The starting design is a helical minibinder of 76 residues, modelled against a hydrogenase maturation protease from Mycobacteriaceae.

Target: MSATVIGLGNEFRRDDGLGPAVAAAVQRLDLADVKIATVQDDPADLLDAVGDTTLAIIIDAASGDGAVPGRIRRWLPQQRPPIAVSSHGLDLAAVLALGRALGRAPTRMVVFTVDAADVGHGCGLSPAVAAAVPRAVAAVVDEITDDRRTVDRSGAATPGHPLWNTDSGSRSGDFRP

Starting binder: PSEEELRRQMERLRDKVIEILLEKEIPDASPEEKERIKREVIRRFEATGLPFSYSTLPELKAAVMEVLSEWRRRRQ

A model of the two together, with the target as the first chain:
């Protein structure tokens, strides 16, 4: 019963540093059986970070049409969300599919994105994104807590829990800020 | 990312996948033997002309299994 929290992004590109910032904040909580990793843009590094964990939680910046800086969304790697898209060139679904094909995939993978205001050069999060970090941390902690409650009851759990099997991820769990 | 950077990322991913497969199939082989096998797998996969991706994973696995089959025969 393990979780890995993976911050995606580059701390030297303003709001693209929010993944690492959230990951660092979760790390400071010192949660039991939680690993922290940071990945910039390399799919091999992501495959390694996901590794042999039960739950993988990815935190990333989002941008594009319809972005509202600081807005937090939750989605599964196989979903096509109506707006925000991961902007690092990493294909999370492909990495997860590779892991599954290799017999080395988490039971669940969940992505939290925060809409970015500024991804230019430089350190530091924009005010709206910085304000979202504590809320993103809370969402990550809630996900870990819910997973452990479900796993702890797995002997009595309802068969066919899609959130325990990440290979189809057909249900939308979007947060509404 | 640039076209060159994307190519390097995919090559690193290919190499990581080979390492994972070899650790599963021949965990007790020496690091030197695993490296020799990995280099031969890379050579054969590159000879196909296919870029590495999830869709070409079966071809990479086939190359791994061919090289392993030959390696295992020499040890019998």
């Amino acid at each position: 019963m393990s979780a890995t929290v993976i911050g995606l992004g580059n701390e030297f590109r303003r709001d693209d540093g929010l993944g690492p910032a959230v990951a660092a904040a979760v790390q400071r909580l010192d949660l039991a059986d939680v690993k922290i990793a940071t990945v910039q843009d390399d799919p091999a590094d992501l495959l390694d970070a996901v590794g042999d964990t039960t739950l993988a939680i990815i935190i990333d910046a989002a941008s594009g049409d319809g972005a509202v800086p600081g807005r937090i969304r939750r989605w599964l790697p196989q979903q096509r969300p109506p707006i925000a898209v991961s902007s690092h060139g990493l294909d999370l679904a492909a990495v997860l599919a590779l892991g599954r094909a290799l017999g080395r995939a988490p039971t669940r993978m969940v992505v939290f994105t925060v809409d970015a205001a500024d991804v230019g050069h430089g350190c530091g999060l924009s005010p709206a994104v910085a304000a979202a970090v504590p809320r993103a941390v809370a969402a990550v902690v809630d996900e870990i807590t819910d997973d452990r409650r479900t796993v702890d009851r797995s002997g009595a759990a309802t068969p066919g829990h899609p959130l325990w099997n990440t290979d189809s991820g057909s249900r939308s769990g979007d947060f509404r800020p | 990312p640039s076209e060159e950077e994307l190519r390097r990322q995919m090559e690193r991913l290919r190499d990581k996948v080979i390492e994972i497969l070899l650790e599963k199939e021949i965990p007790d082989a020496s690091p030197e033997e695993k490296e020799r096998i990995k280099r031969e797998v890379i050579r054969r996969f590159e000879a196909t002309g296919l870029p590495f991706s999830y869709s070409t994973l079966p071809e990479l696995k086939a190359a791994v299994m061919e090289v392993l089959s030959e390696w295992r025969r020499r040890r019998q």

The binder's first helix makes most of the contacts. Its Leu13, Val17, Ile20 and Leu21 cover a hydrophobic patch around target Leu47, Leu98 and Leu102, helped by Tyr54 from a binder loop and Leu57 from the third helix. Along the edge, binder Arg12 and Lys16 form salt bridges with target Asp42 and Asp48, respectively. Every structure and outcome here is a computer prediction, with no binding measured.

The first variant, Ala47→Gly + Ser55→Gly, performs about as well as the start in silico. These binder positions, in the second helix and a loop, make no lasting contact with the target before or after the swaps. The starting design remains the current lead, on which the next variant is built.

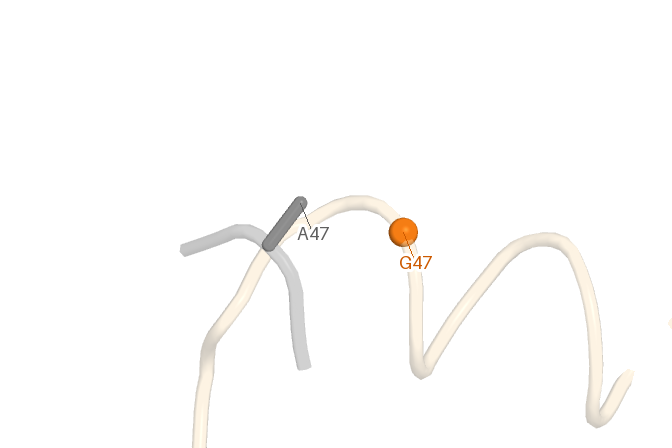
Binder Ala47→Gly, with the old side chain gray and the new one orange; target residues, blue in other close-ups, are too distant to appear. Only one of the repeated predictions is pictured each time, with dashes for its possible hydrogen bonds; the text goes by what most predictions agree on, which may be fewer bonds.

Val17→Pro + Ile20→Met is predicted to diminish binding sharply. Both original residues rest on target Leu102, and Ile20 also reaches target Leu47 and Arg104. The variant has no reliable placement on the target. Proline may disrupt the first helix, since it cannot donate a backbone hydrogen bond, but its effect is not separated from that of methionine.

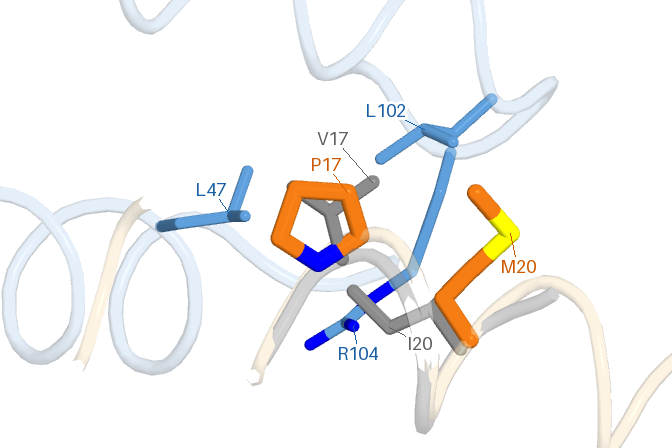
Val17→Pro + Ile20→Met, overlaid on the earlier pose beside target Leu47, Leu102 and Arg104.

With Val17→Tyr + Tyr54→Val, the modelled interface deteriorates greatly. Binder Tyr17 keeps target Leu102 and adds Leu98, while binder Val54 trades target Leu98 for Ala94. Other contacts rearrange, and binder Lys61 loses its hydrogen bond to the backbone of target Ala101. Moving aromatic bulk from loop to helix may spoil the fit even as it creates new contacts.

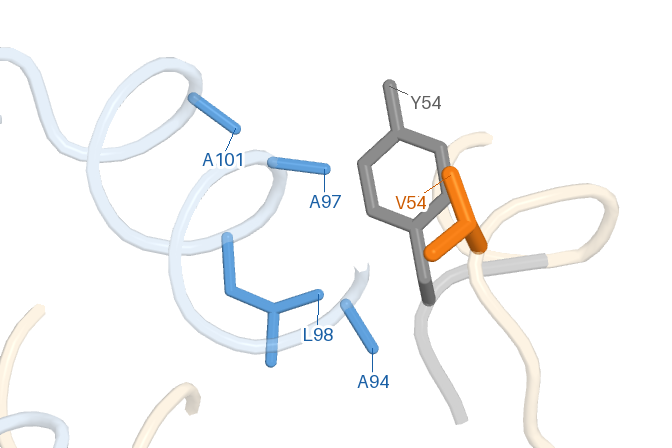
Tyr54→Val among target Ala94, Ala97, Leu98 and Ala101.

Gln9→Lys + Arg12→Thr leaves predicted binding about the same. In the first helix, Gln9's hydrogen bond to the backbone of target Asp41 gives way to a lysine salt bridge with that aspartate. Meanwhile, Thr12 only grazes target Asp42 and Ala44. One salt bridge may compensate for the other, and the current lead stands.

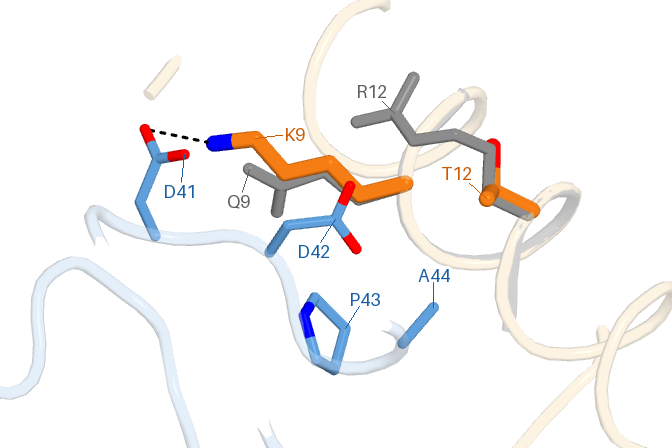
Gln9→Lys + Arg12→Thr facing target Asp41, Asp42, Pro43 and Ala44.

Lys24→Arg + Lys61→Ala is essentially neutral in silico and is not kept. Binder Arg24, in the first helix, preserves the hydrogen bond to the backbone of target Leu102. Ala61, in the third, gives up the one to target Ala101, suggesting that this bond is dispensable.

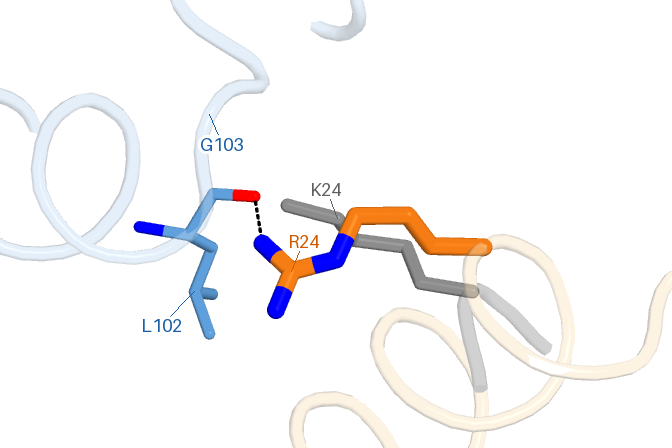
Lys24→Arg next to target Leu102 and Gly103.

Val17→Leu + Ile20→Asp is predicted to destabilize the complex severely. Where the old side chains packed against target Leu102, no dependable arrangement now emerges. Leucine is a conservative replacement, so the likelier cause is aspartate, whose charge would be costly to bury beside target Leu47 and Leu102.

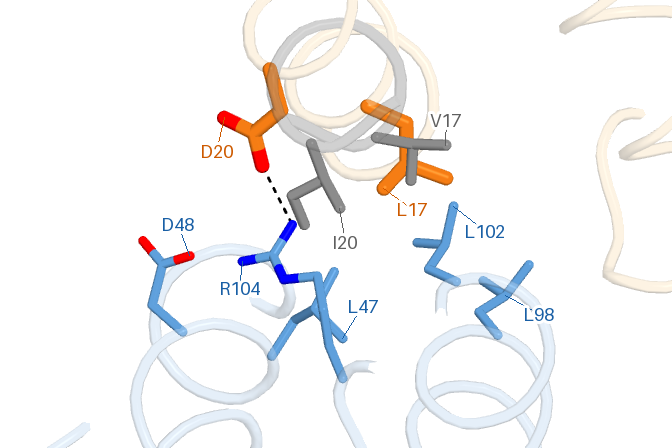
Val17→Leu + Ile20→Asp with target Leu47, Asp48, Leu98, Leu102 and Arg104.

The variant Arg12→Tyr + Phe52→Arg underperforms badly in silico, and its position on the target is uncertain. Tyrosine cannot keep the salt bridge to target Asp42, and arginine puts a charge at a loop position that only brushed target Leu98. Losing that bridge was tolerated alongside Gln9→Lys, so the trouble could be the lack of compensation, tyrosine's bulk or a disturbed loop.

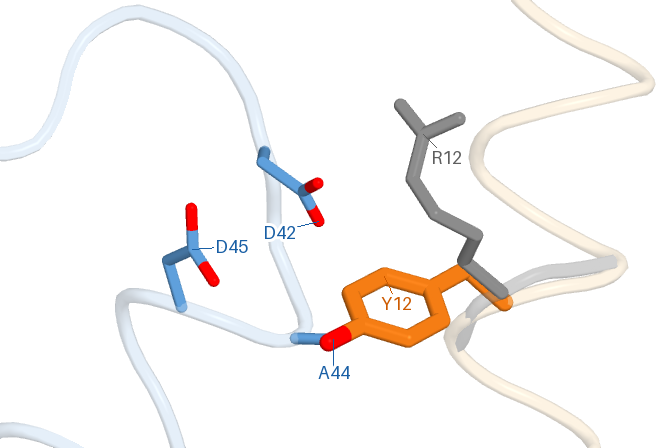
Arg12→Tyr near target Asp42, Ala44 and Asp45.

Leu6→Tyr + Ala47→Gly is predicted to boost binding, and both swaps are carried into the current lead. Neither position, in the first and second helices respectively, steadily touches the target before or after, so the contacts do not explain the gain. Gly47 appeared earlier in a neutral pair, which hints at Tyr6 without isolating it.

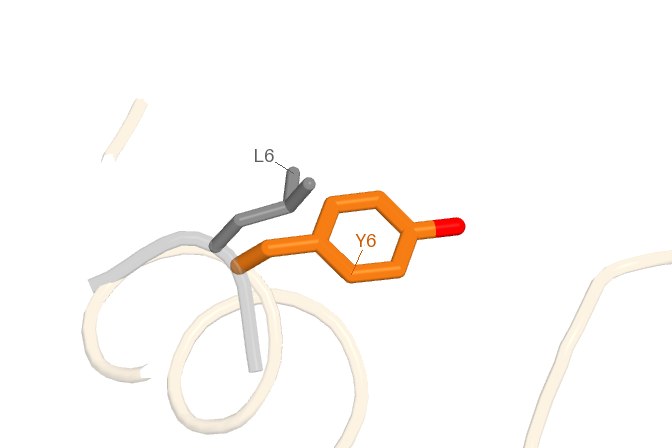
Leu6→Tyr, with no target residue near enough to draw.

Leu13→Ala + Tyr54→Asp makes the modelled interface deteriorate steeply. Binder Leu13 spans target Pro43, Ala44, Leu47 and Leu98, whereas alanine reaches only Pro43. Asp54 still meets target Leu98, but offers a charge in place of an aromatic ring. The binder shifts, and its Ile20 leaves target Leu47 and Leu102, consistent with a weakened hydrophobic centre.

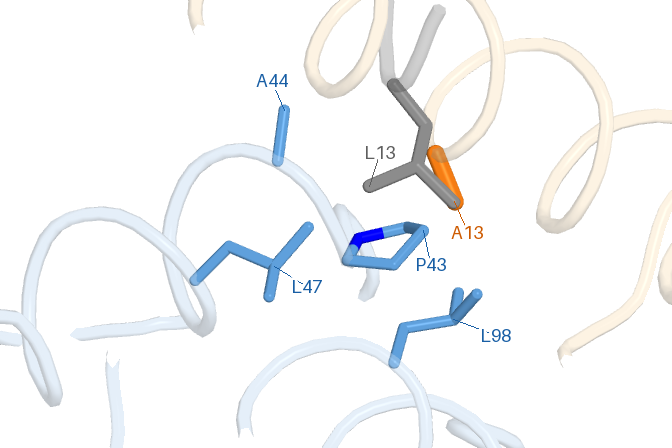
Leu13→Ala against target Pro43, Ala44, Leu47 and Leu98.

After Lys16→Arg + Val17→Phe, predicted binding is little changed, and the current lead stays. Binder Arg16 retains the salt bridge to target Asp48, and Phe17 covers target Leu98 and Leu102, as valine does in the current lead. The pose adjusts, with binder Tyr6 gaining a hydrogen bond to target Asp91 while binder Gln9 loses its bond to target Asp41. Preserving charge and hydrophobic character seems to make the extra bulk tolerable.

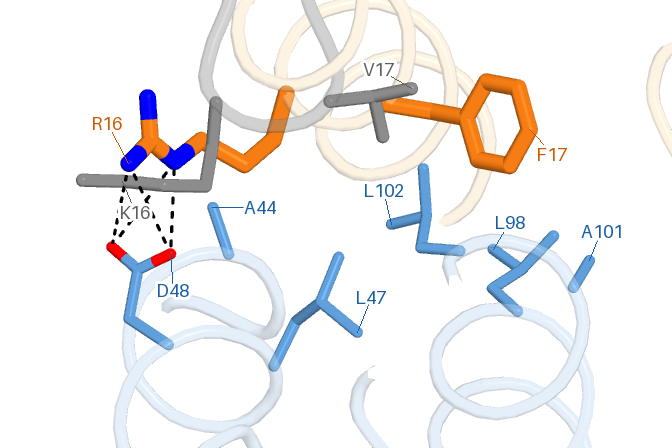
Lys16→Arg + Val17→Phe alongside target Ala44, Leu47, Asp48, Leu98 and Leu102.

Lys16→Gln + Lys61→Phe is predicted to destabilize the complex markedly, leaving no convincing bound arrangement. Neutral glutamine cannot replace the salt bridge to target Asp48, nor can a phenylalanine side chain hydrogen-bond to target Ala101. Since alanine was tolerated at binder position 61, suspicion falls on the lost bridge, though the bulky ring could also interfere.

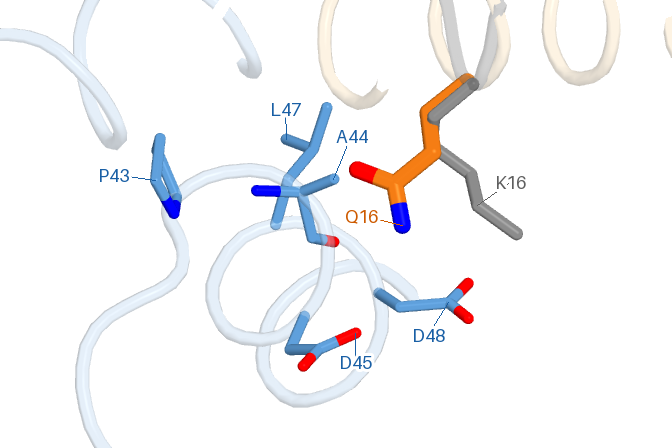
Lys16→Gln, superimposed on the earlier pose near target Ala44, Asp45, Leu47 and Asp48.

In silico, Leu13→Arg + Tyr54→Asp underperforms the current lead by a wide margin. Both original residues lie against target Leu98, and with both charged, the binder cannot be placed with confidence. This nonpolar surface probably offers little to repay stripping water from the new side chains.

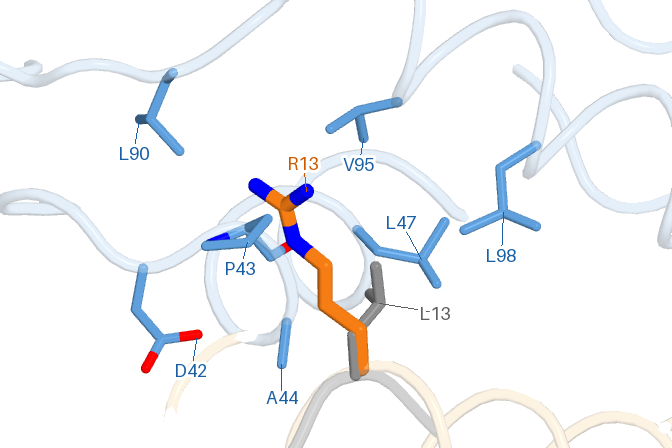
Leu13→Arg surrounded by target Pro43, Ala44, Leu47, Val95 and Leu98.

With Glu23→Ala + Ser53→Asp, the modelled interface improves, and this variant becomes the current lead. Neither the old nor the new residues hold a lasting target contact. The benefit may be indirect, with alanine favoring the first helix or aspartate steadying the loop, but the contacts give no answer.

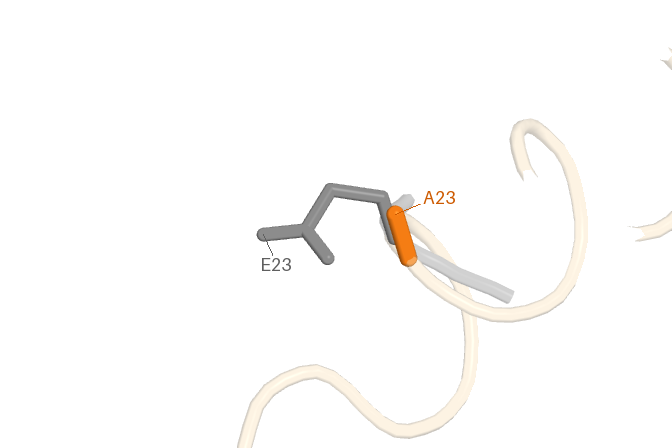
Glu23→Ala, with no target residue within drawing distance.

Arg12→Gln + Ile20→Ser is predicted to diminish binding substantially. Binder Gln12 merely skims target Asp42, where arginine made a salt bridge. Ser20 keeps contact with target Leu102 but loses Leu47 and Arg104, and binder Glu5 now sits near the similarly charged target Asp41. Poorer packing and poorer charge pairing may both contribute.

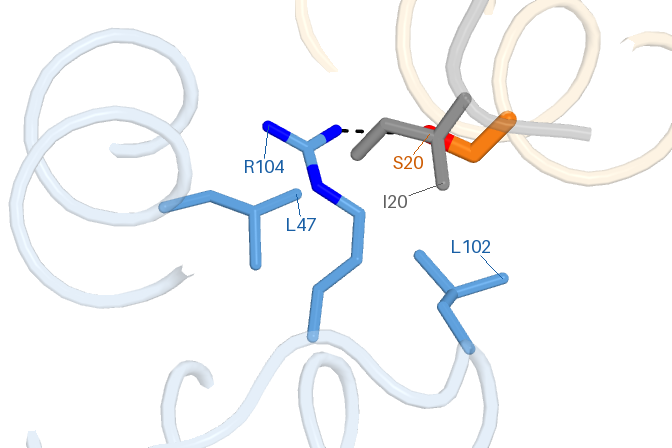
Ile20→Ser opposite target Leu47, Leu102 and Arg104.

Leu13→Tyr + Leu21→Ile underperforms heavily in silico. In the current lead, Leu13 nestles between target Pro43, Ala44, Leu47 and Leu98, and Leu21 leans on target Leu102; the variant yields no trustworthy pose. Tyrosine may be too large or polar for that space, although isoleucine's different branching could also matter.

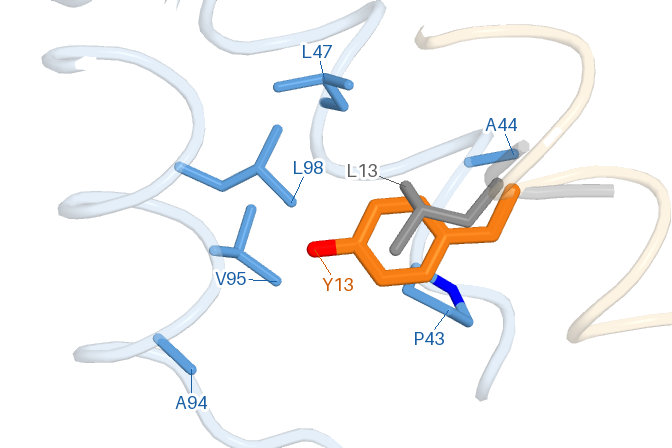
Leu13→Tyr amid target Pro43, Ala44, Leu47, Ala94, Val95 and Leu98.

The best design overall carries Leu6→Tyr + Glu23→Ala + Ala47→Gly + Ser53→Asp. It far outperforms the start in silico, and its interface is predicted with confidence.

Final binder: PSEEEYRRQMERLRDKVIEILLAKEIPDASPEEKERIKREVIRRFEGTGLPFDYSTLPELKAAVMEVLSEWRRRRQ

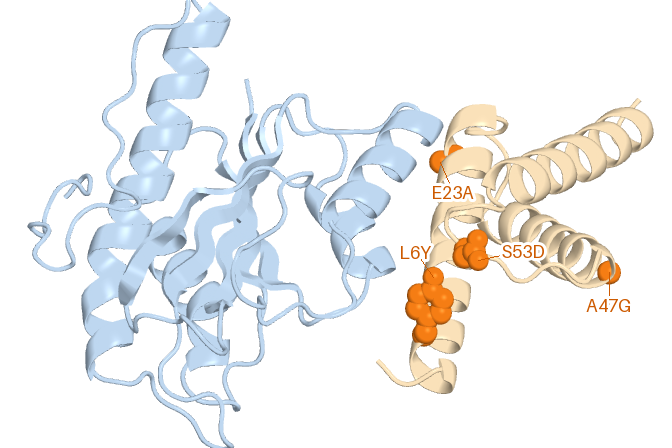
The final complex, with the target pale blue, the binder pale orange and side chains that differ from the start as orange spheres.

For this target, the predictions favor a helix that lays nonpolar side chains across target Leu47, Leu98 and Leu102. On the binder, that means leucine at 13, isoleucine at 20 and a hydrophobic residue at 17, where valine serves and phenylalanine appears tolerable, supported by Leu21, Tyr54 and Leu57. At the rim, they favor a positive charge at binder position 16 for target Asp48, and another at 12 or 9 for target Asp42 or Asp41. Binder Gln9 and Lys24 add hydrogen bonds to the target backbone.

Because the swaps came in pairs, individual blame remains an inference. Still, the predictions argue against proline in the contact helix, charged or small polar residues on the hydrophobic patch, and much smaller or larger side chains at position 13. The predicted gains come from leaving the contact residues intact and changing positions outside that face.